Review of nanobody mutants against Geodia barretti vascular endothelial growth factor receptor 3

Target sequence: MAVERGSEGYYRVASGKTEKVPVKWMAPESIEDHIYTHKTDVWSFGVTCWEVFTCGAVPYPGLNPLNVPRELKLGRRLERPSSAVCSDEIWSMLLRCWSDDPKDQPNFPTLMEILFNLSGQ

Starting nanobody: QVKLEESGGGSVQAGGSLRLSCAASGHISDEYIMGWFRQVPGKEREGVARILSGTGITWYADSVRDRFTISQDNAKNTVYLQMNSLKLEDTAIYYCTLRQVDEDSDSYLELVWGQGTQVTVSS

Predicted complex (target, then binder):
């Protein structure tokens, strides 16, 4: 019996193990319901991109991690990075990664196309 | 370390009732969320019910709403899942969970899983 998160980073359920869960990087459905899909990967990718554009800022500073999924469902999102490299197009892409409905989130081919065009490659 | 001790599983005929218990011990913070997930072999696990220790706010999956009730005894760090009007599709392994703030970081939760208890509903 195994309950798995994606193709990597599986964690085991039946062992009674204690694990640290990085809730401030996770889609709300992953936090609450342990649902992991390519769309929850898109959400987490967006947070990682945000970290890059903020030069390693901590997401949601001061937010109690127990309240993260409730805050996300109420509309709370990461703040726009101040970096000039984070254009309106990049910021719009990040906001879409964190859409309430996974169907409104971009897929990875779309994300890669946006990022490729912006890099001038 | 936090330990979860589950009890109350077993076999019952459709329409019957069971009550699951889960007691938490060890280093438990003042605020935590306890609850149950269930898993049918070959399928992804799903959340069943959960309760916030401080406020007592509850959540239920739509498939069990009105049939299952989660409650808590805060003095014992124990939660109970009363399962009424059981159906064949409720057959699963039920896992108790506890989530609390990680002591070392405000970005992480500590998540603990129980060993699981089998619930079997037969016609």
């Amino acid at each position: 019996m195994a309950v798995e998160r994606g193709s990597e980073g599986y964690y085991r359920v039946a062992s009674g193990k204690t694990e640290k869960v990085p809730v401030k990087w996770m889609a709300p459905e992953s936090i609450e319901d342990h649902i992991y899909t390519h769309k929850t990967d898109v959400w987490s990718f967006g947070v990682t991109c945000w970290e890059v554009f903020t030069c390693g800022a901590v997401p949601y500073p001061g937010l109690n991690p127990l309240n993260v999924p409730r805050e996300l469902k109420l509309g709370r999102r990461l703040e726009r990075p101040s970096s000039a490299v984070c254009s309106d197009e990049i910021w719009s892409m990040l906001l879409r990664c964190w859409s309430d409905d996974p169907k409104d989130q971009p897929n990875f081919p779309t994300l890669m196309e946006i990022l490729f065009n912006l890099s001038g490659q | 370390q936090v330990k979860l001790e589950e009890s109350g599983g077993g076999s019952v005929q459709a329409g019957g009732s069971l009550r699951l218990s889960c007691a938490a011990s060890g280093h438990i913070s003042d605020e935590y969320i306890m609850g149950w997930f269930r898993q049918v072999p070959g399928k992804e696990r799903e959340g069943v019910a959960r309760i916030l220790s401080g406020t007592g706010i509850t959540w239920y999956a739509d498939s069990v709403r009105d049939r299952f009730t989660i409650s808590q005894d805060n003095a014992k760090n124990t939660v109970y899942l009363q399962m009424n009007s059981l159906k064949l599709e409720d057959t699963a392994i039920y896992y108790c969970t506890l989530r609390q703030v990680d002591e070392d970081s405000d970005s992480y939760l500590e998540l603990v899983w129980g060993q699981g208890t089998q619930v079997t509903v037969s016609s």

The target was vascular endothelial growth factor receptor 3 from Geodia barretti, possibly a single domain of it. The nanobody's CDR3 ran along the target strand from Thr18 to Pro22, made backbone hydrogen bonds to target Glu19, Val21 and Val23, and covered a hydrophobic patch at target Pro65 and Leu66. CDR2 and the framework met target Glu32, Asp33 and His34. All structures and reported effects came from computed predictions of the interface, not from measurement. Residues are numbered sequentially along each chain, not by an antibody scheme, and every mutation was in the binder.

1. I33N+L52W+E110N+L111P altered the starting design, where Ile33 touched target Leu66, Leu52 had no steady partner, and Glu110 touched target Thr18. Leu111 paired its backbone with target Glu19 and lay against target Val21. The mutant ranked far worse and could not be placed reliably. Proline lacks a backbone NH and may have broken the strand pairing, though its effect was not isolated.

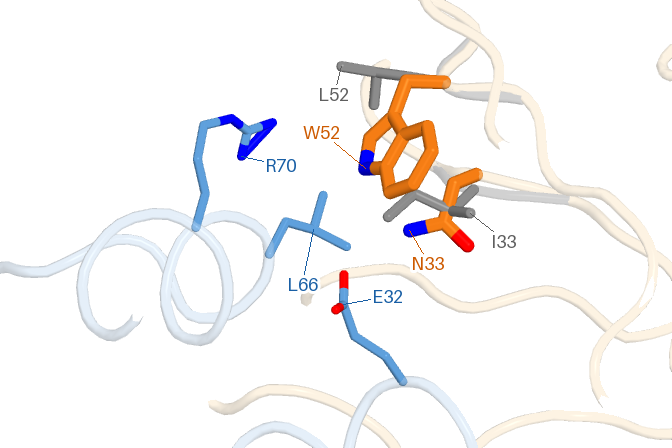
L52W and I33N laid onto the earlier pose, with old side chains gray, new ones orange, and target Glu32, Leu66 and Arg70 blue. Only one of the repeated predictions is pictured each time, with dashes for its possible hydrogen bonds; the description keeps to bonds found in a majority of the models.

2. I33V+D106F+S107D+L109F changed Ile33, beside target Leu66, and three CDR3 residues. Asp106 had bonded to target Lys24 and Gly62, Ser107 had met target Val23, Lys24 and Trp25, and Leu109 had engaged target Val21, Val23, Pro65 and Leu66. The combination was predicted to be severely damaging. No dependable pose emerged, so crowding by the phenylalanines was only one possible cause.

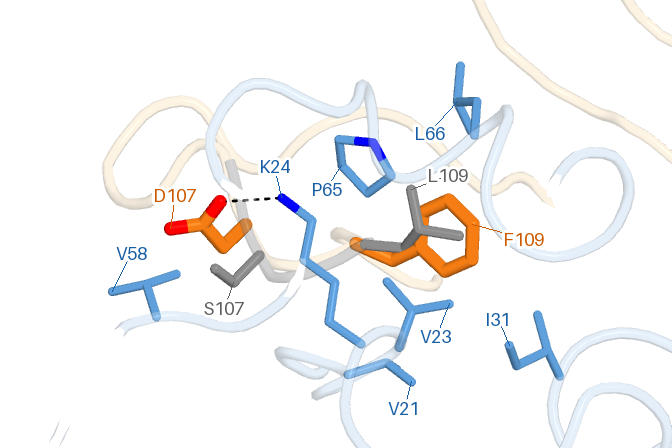
L109F and S107D with target Val21, Val23, Lys24, Pro65 and Leu66.

3. D106E+Y108V lengthened Asp106, the salt-bridge partner of target Lys24, and shrank Tyr108, which lay across target Lys20, Val21 and Pro22. The pair was expected to reduce affinity sharply. The binding geometry became uncertain. Since glutamate kept the charge, losing the aromatic ring seemed the likelier cause.

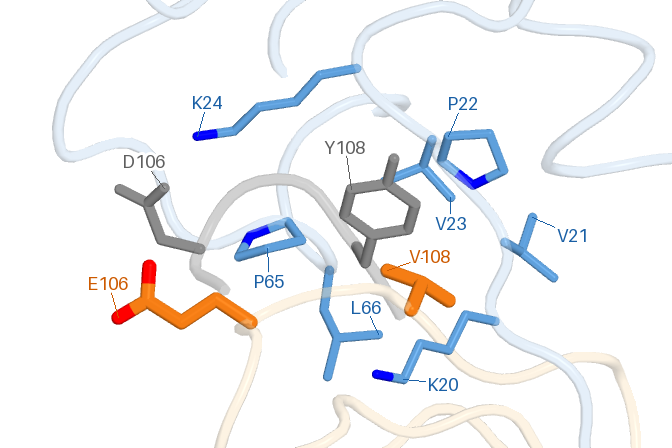
Y108V and D106E with target Lys20, Val21, Pro22 and Lys24.

4. L52Y+R99K replaced Leu52, which had no lasting contact, and Arg99, which hydrogen-bonded to the backbone of target Ile31. This mutant ranked better and became the current lead. Lys99 kept that bond and Tyr52 grazed target Glu32, while binder Glu31 and Arg45 lost their packing against target Leu66 and His34, respectively. These small shifts did not clearly explain the gain.

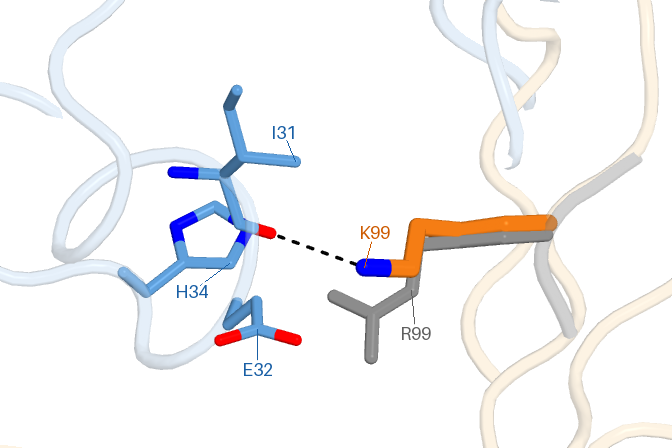
R99K with target Ile31, Glu32 and His34.

5. D106P+L109Q+L111Y changed Asp106, bonded to target Lys24, and the strand-pairing Leu109 and Leu111, which together covered target Val21, Val23, Pro65 and Leu66. The mutations were predicted to be very harmful, and no convincing complex formed. Proline may have distorted the loop, or polar glutamine may have suited the hydrophobic patch poorly.

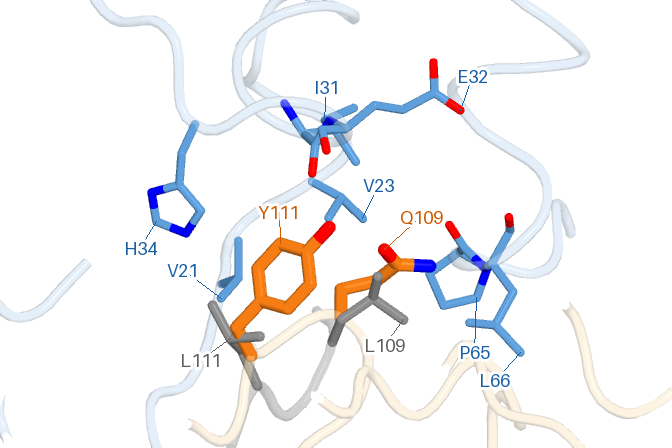
L109Q and L111Y laid onto the earlier pose, with target Val21, Val23, Pro65 and Leu66.

6. Y108W+E110H exchanged Tyr108, resting on target Lys20 through Pro22, and Glu110, resting on target Thr18. The mutant ranked far below the current lead. Without a reliable pose, contacts offered no explanation, although the larger indole may not have fitted where tyrosine did.

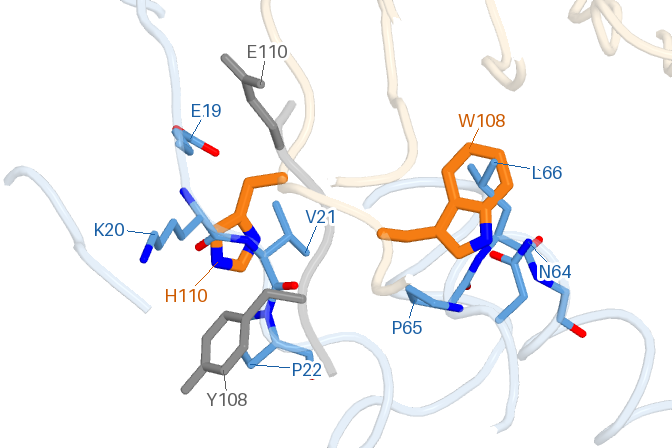
Y108W and E110H laid onto the earlier pose, with target Glu19, Lys20, Val21 and Pro22.

7. R50M+D106N+L111V neutralized Arg50, salt-bridged to target Glu32 and Asp33, and Asp106, salt-bridged to target Lys24, and shortened Leu111 on target Val21. This was expected to hurt greatly. Val111 kept leucine's contacts, but Asn106 retained only its backbone bond and Met50 had no steady partner. Binder Phe37 also left target Asp33, and Lys99 lost its bond to target Ile31. Disengagement from the acidic patch plausibly contributed.

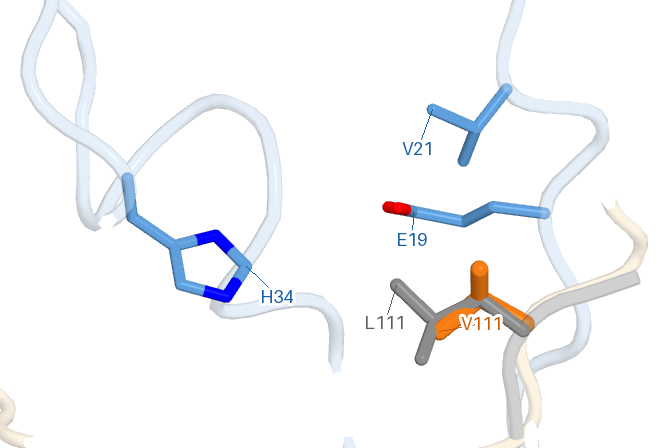
L111V with target Glu19, Val21 and His34.

8. Y52R+K99Y+D106V+L111R replaced residues that had, in that order, brushed target Glu32, bonded to target Ile31, bridged to target Lys24, and met target Glu19 and Val21. The set was predicted to be tolerated, ranking about level, and was not carried forward. Arg111 kept leucine's contacts and added a salt bridge to target Glu19, and Arg52 reached target Leu66 and Asn67. Tyr99 and Val106 only skimmed target Leu66 and Pro65, respectively. New contacts may have offset the lost bonds.

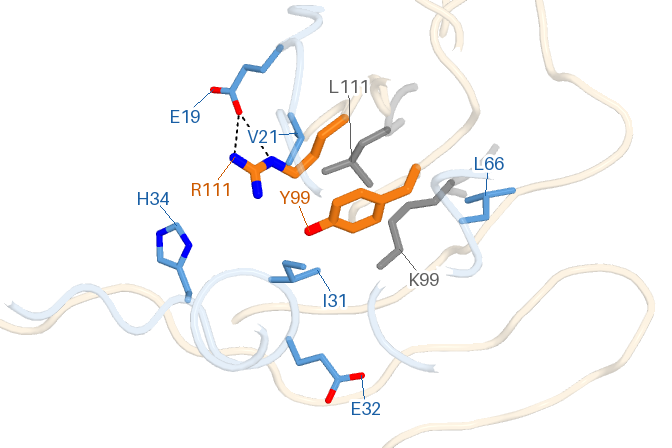
L111R and K99Y with target Glu19, Val21, Ile31 and Leu66.

9. D104G+Y108N removed Asp104, in faint contact with target Lys20, and the Tyr108 ring over target Lys20 through Pro22. A large reduction in affinity was predicted, with no trustworthy placement. Asparagine probably could not replace the ring's broad surface, and glycine may have loosened the loop.

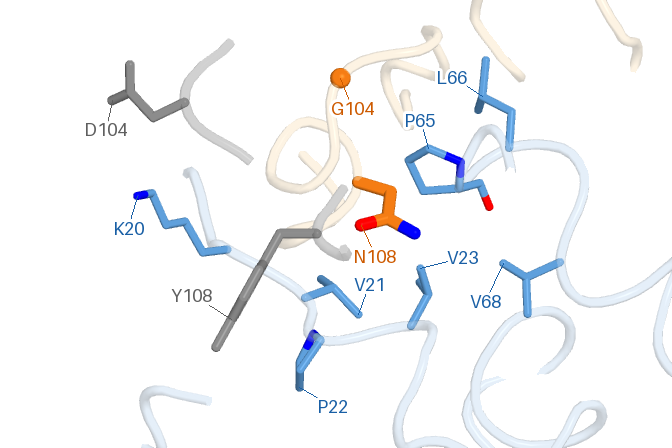
Y108N and D104G laid onto the earlier pose, with target Lys20, Val21 and Pro22.

10. R50H+V101I+S107T altered Arg50 at target Glu32 and Asp33, Val101 on target Pro65 and Leu66, and Ser107 along target Val23 through Trp25. It ranked worse. His50 kept a bond to the backbone of target Glu32 but neither salt bridge, Thr107 lost the backbone bond to target Val23, and Ile101 packed as valine had. Either loss could have accounted for the decline.

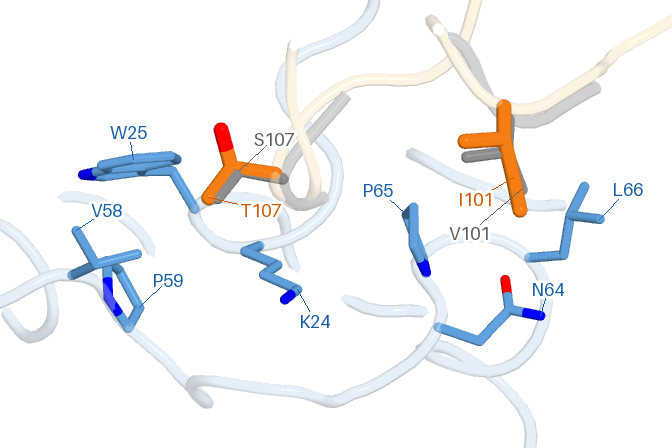
S107T and V101I with target Lys24, Trp25, Pro65 and Leu66.

11. G54E+K99R+L109I+E110H changed the noncontacting Gly54, Lys99 at target Ile31, Leu109 on target Val23, Pro65 and Leu66, and Glu110 on target Thr18. Predicted to be advantageous, it became the current lead. The restored Arg99 bonded to the backbones of both target Ile31 and Glu32, Ile109 traded packing on target Leu66 for Val21, and His110 touched target Thr18 and Lys20. Glu54 made no steady contact. The extra bond or isoleucine's preference for strands may have helped. His110's presence here also pointed to Y108W as the likelier problem in mutant 6.

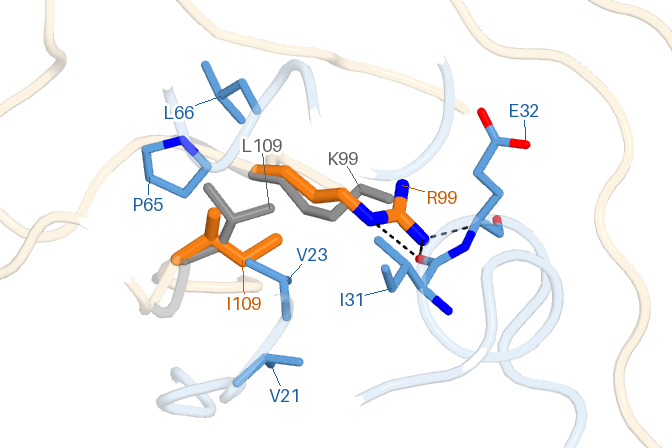
L109I and K99R with target Val21, Val23, Ile31 and Glu32.

12. E31D+D102E+S107D+I109L involved binder Glu31 at target Asn64 and Leu66, Asp102 grazing target Lys20, Ser107 along target Val23 through Trp25, and Ile109 on target Val21, Val23 and Pro65. The mutant ranked much worse, even though Asp107 gained a salt bridge to target Lys24. Position 107 lost its backbone bond to target Val23, Asp31 missed target Asn64, and Leu109 shifted its packing from target Val21 to Leu66. These losses apparently outweighed the new charge pair.

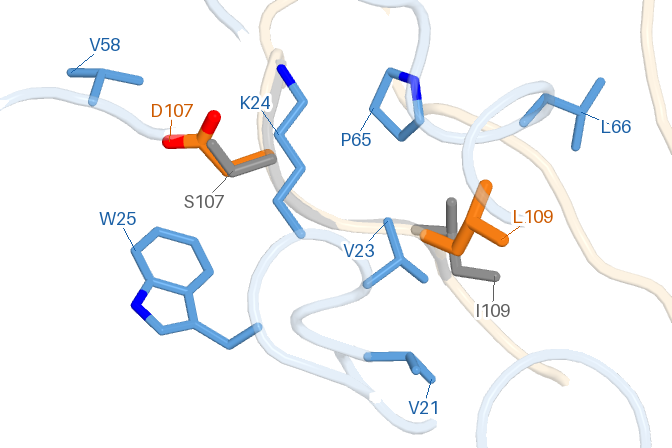
I109L and S107D with target Val21, Val23, Lys24 and Trp25.

13. D30S+V101A+S105N trimmed Val101, which lay on target Pro65 and Leu66, and changed Asp30 and Ser105, neither in steady contact. The mutations were expected to enhance affinity, and all three entered the current lead. Ala101 touched only target Pro65, while Ser30 and Asn105 stayed free. The contacts did not explain the improvement.

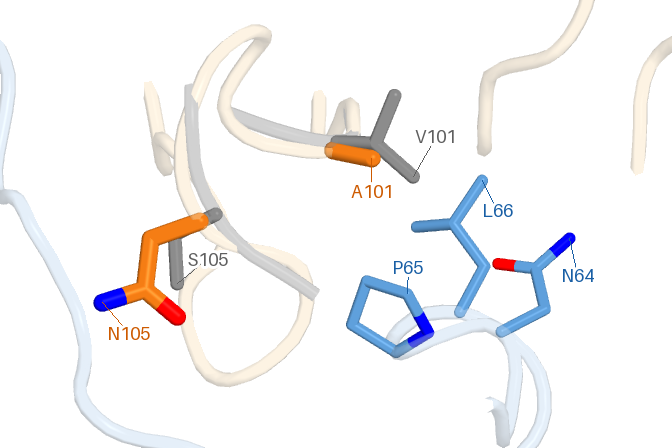
V101A and S105N with target Asn64, Pro65 and Leu66.

14. Y52F+R99P+D106S+Y108L replaced Tyr52, by then hydrogen-bonded to target Glu32, along with Arg99 at target Ile31 and Glu32, Asp106 at target Lys24, and Tyr108 on target Lys20 through Pro22. The set was predicted to be highly damaging and left the pose unresolved. Several polar groups and an aromatic ring vanished together, so no single cause could be assigned.

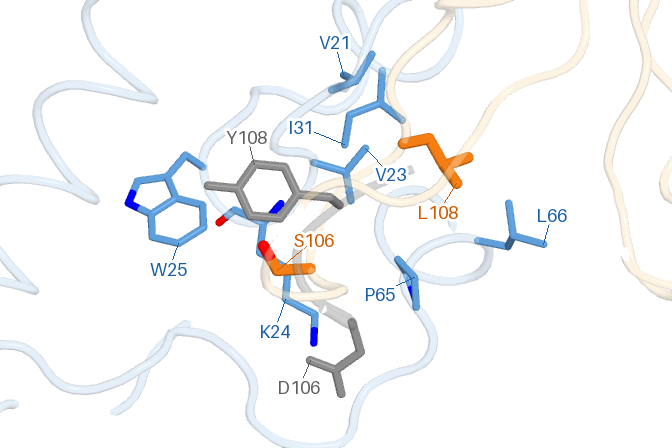
Y108L and D106S laid onto the earlier pose, with target Val21, Val23, Lys24 and Trp25.

15. W59I+S107E changed Trp59, which lightly touched target Asp33, and Ser107, which paired with target Val23 and lay against target Lys24 and Trp25. The pair was expected to hurt badly. Glu107 kept the backbone bond but packed against target Trp25 and Val58, and Ile59 had no steady contact. Glutamate may have been too large or too charged for this spot, though losing tryptophan could also have mattered.

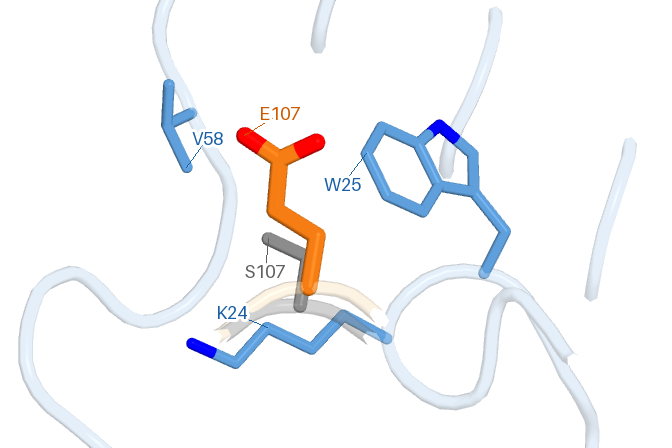
S107E with target Lys24, Trp25 and Val58.

16. I109L+H110R swapped Ile109, on target Val21, Val23 and Pro65, and His110, on target Thr18. This was predicted to be harmful. Arg110 still touched target Thr18, Leu109 again moved its packing from target Val21 to Leu66, and binder Glu31 lost contact with that leucine. The result fitted a preference for isoleucine at 109 without isolating it.

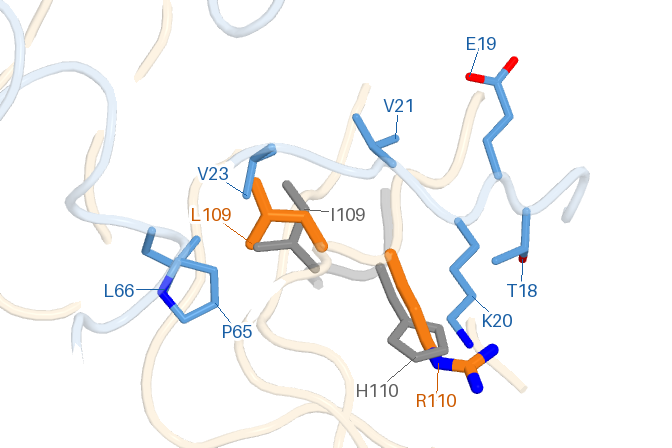
I109L and H110R with target Thr18, Val21, Val23 and Leu66.

17. E31K+R99D+S107E reversed the charges of binder Glu31, at target Asn64 and Leu66, and Arg99, at target Ile31 and Glu32, and replaced Ser107 beside target Val23 through Trp25. The mutant ranked far worse and had no credible pose. Aspartate could not donate arginine's hydrogen bonds, which may have compounded a poor fit of glutamate at 107.

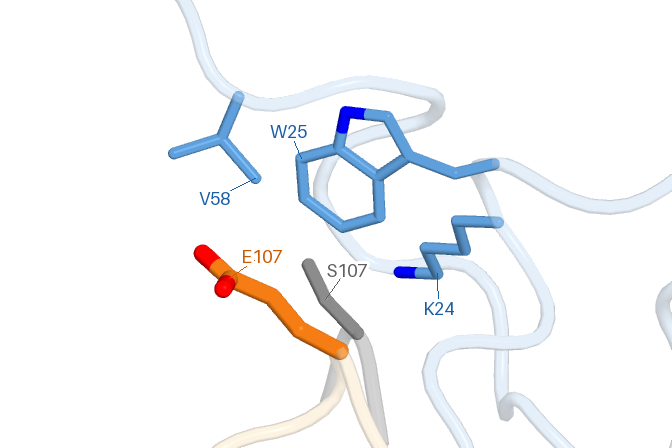
S107E with target Lys24, Trp25 and Val58.

The best design was mutant 13, which differed from the start by D30S+L52Y+G54E+V101A+S105N+L109I+E110H. It ranked far better than the starting nanobody, and its interface was predicted with confidence.

Final sequence: QVKLEESGGGSVQAGGSLRLSCAASGHISSEYIMGWFRQVPGKEREGVARIYSETGITWYADSVRDRFTISQDNAKNTVYLQMNSLKLEDTAIYYCTLRQADEDNDSYIHLVWGQGTQVTVSS

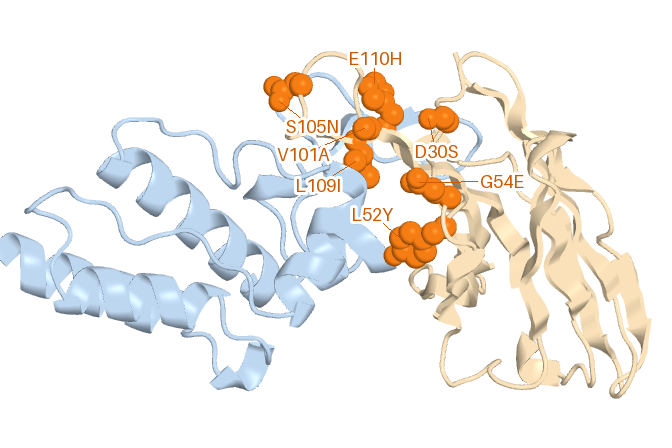
The final complex, with the target pale blue, the binder pale orange, and side chains that differ from the start as orange spheres.

The predictions favored a CDR3 that paired through the backbones of binder positions 107, 109 and 111 with target Val23, Val21 and Glu19. Because mutations always came in groups, side-chain preferences remained inferences. The favored pattern was a small, neutral serine at 107, tyrosine at 108 across target Lys20 through Pro22, and an aliphatic residue at 109, preferably isoleucine. Beside the strand, the predictions favored binder Arg50 against target Glu32 and Asp33, and a long hydrogen-bond donor at 99 for the backbone of target Ile31.

There was more latitude elsewhere in the binder. Alanine sufficed at 101, and histidine or glutamate served at 110. The best design kept Tyr52, Arg99, Asp106 and Leu111, but one mutant changed all four positions, gained other contacts and held level. The predictions argued against replacing Tyr108 or Arg50, placing larger or acidic residues at 107, using phenylalanine or glutamine at 109, and putting proline at the contacting positions of CDR3.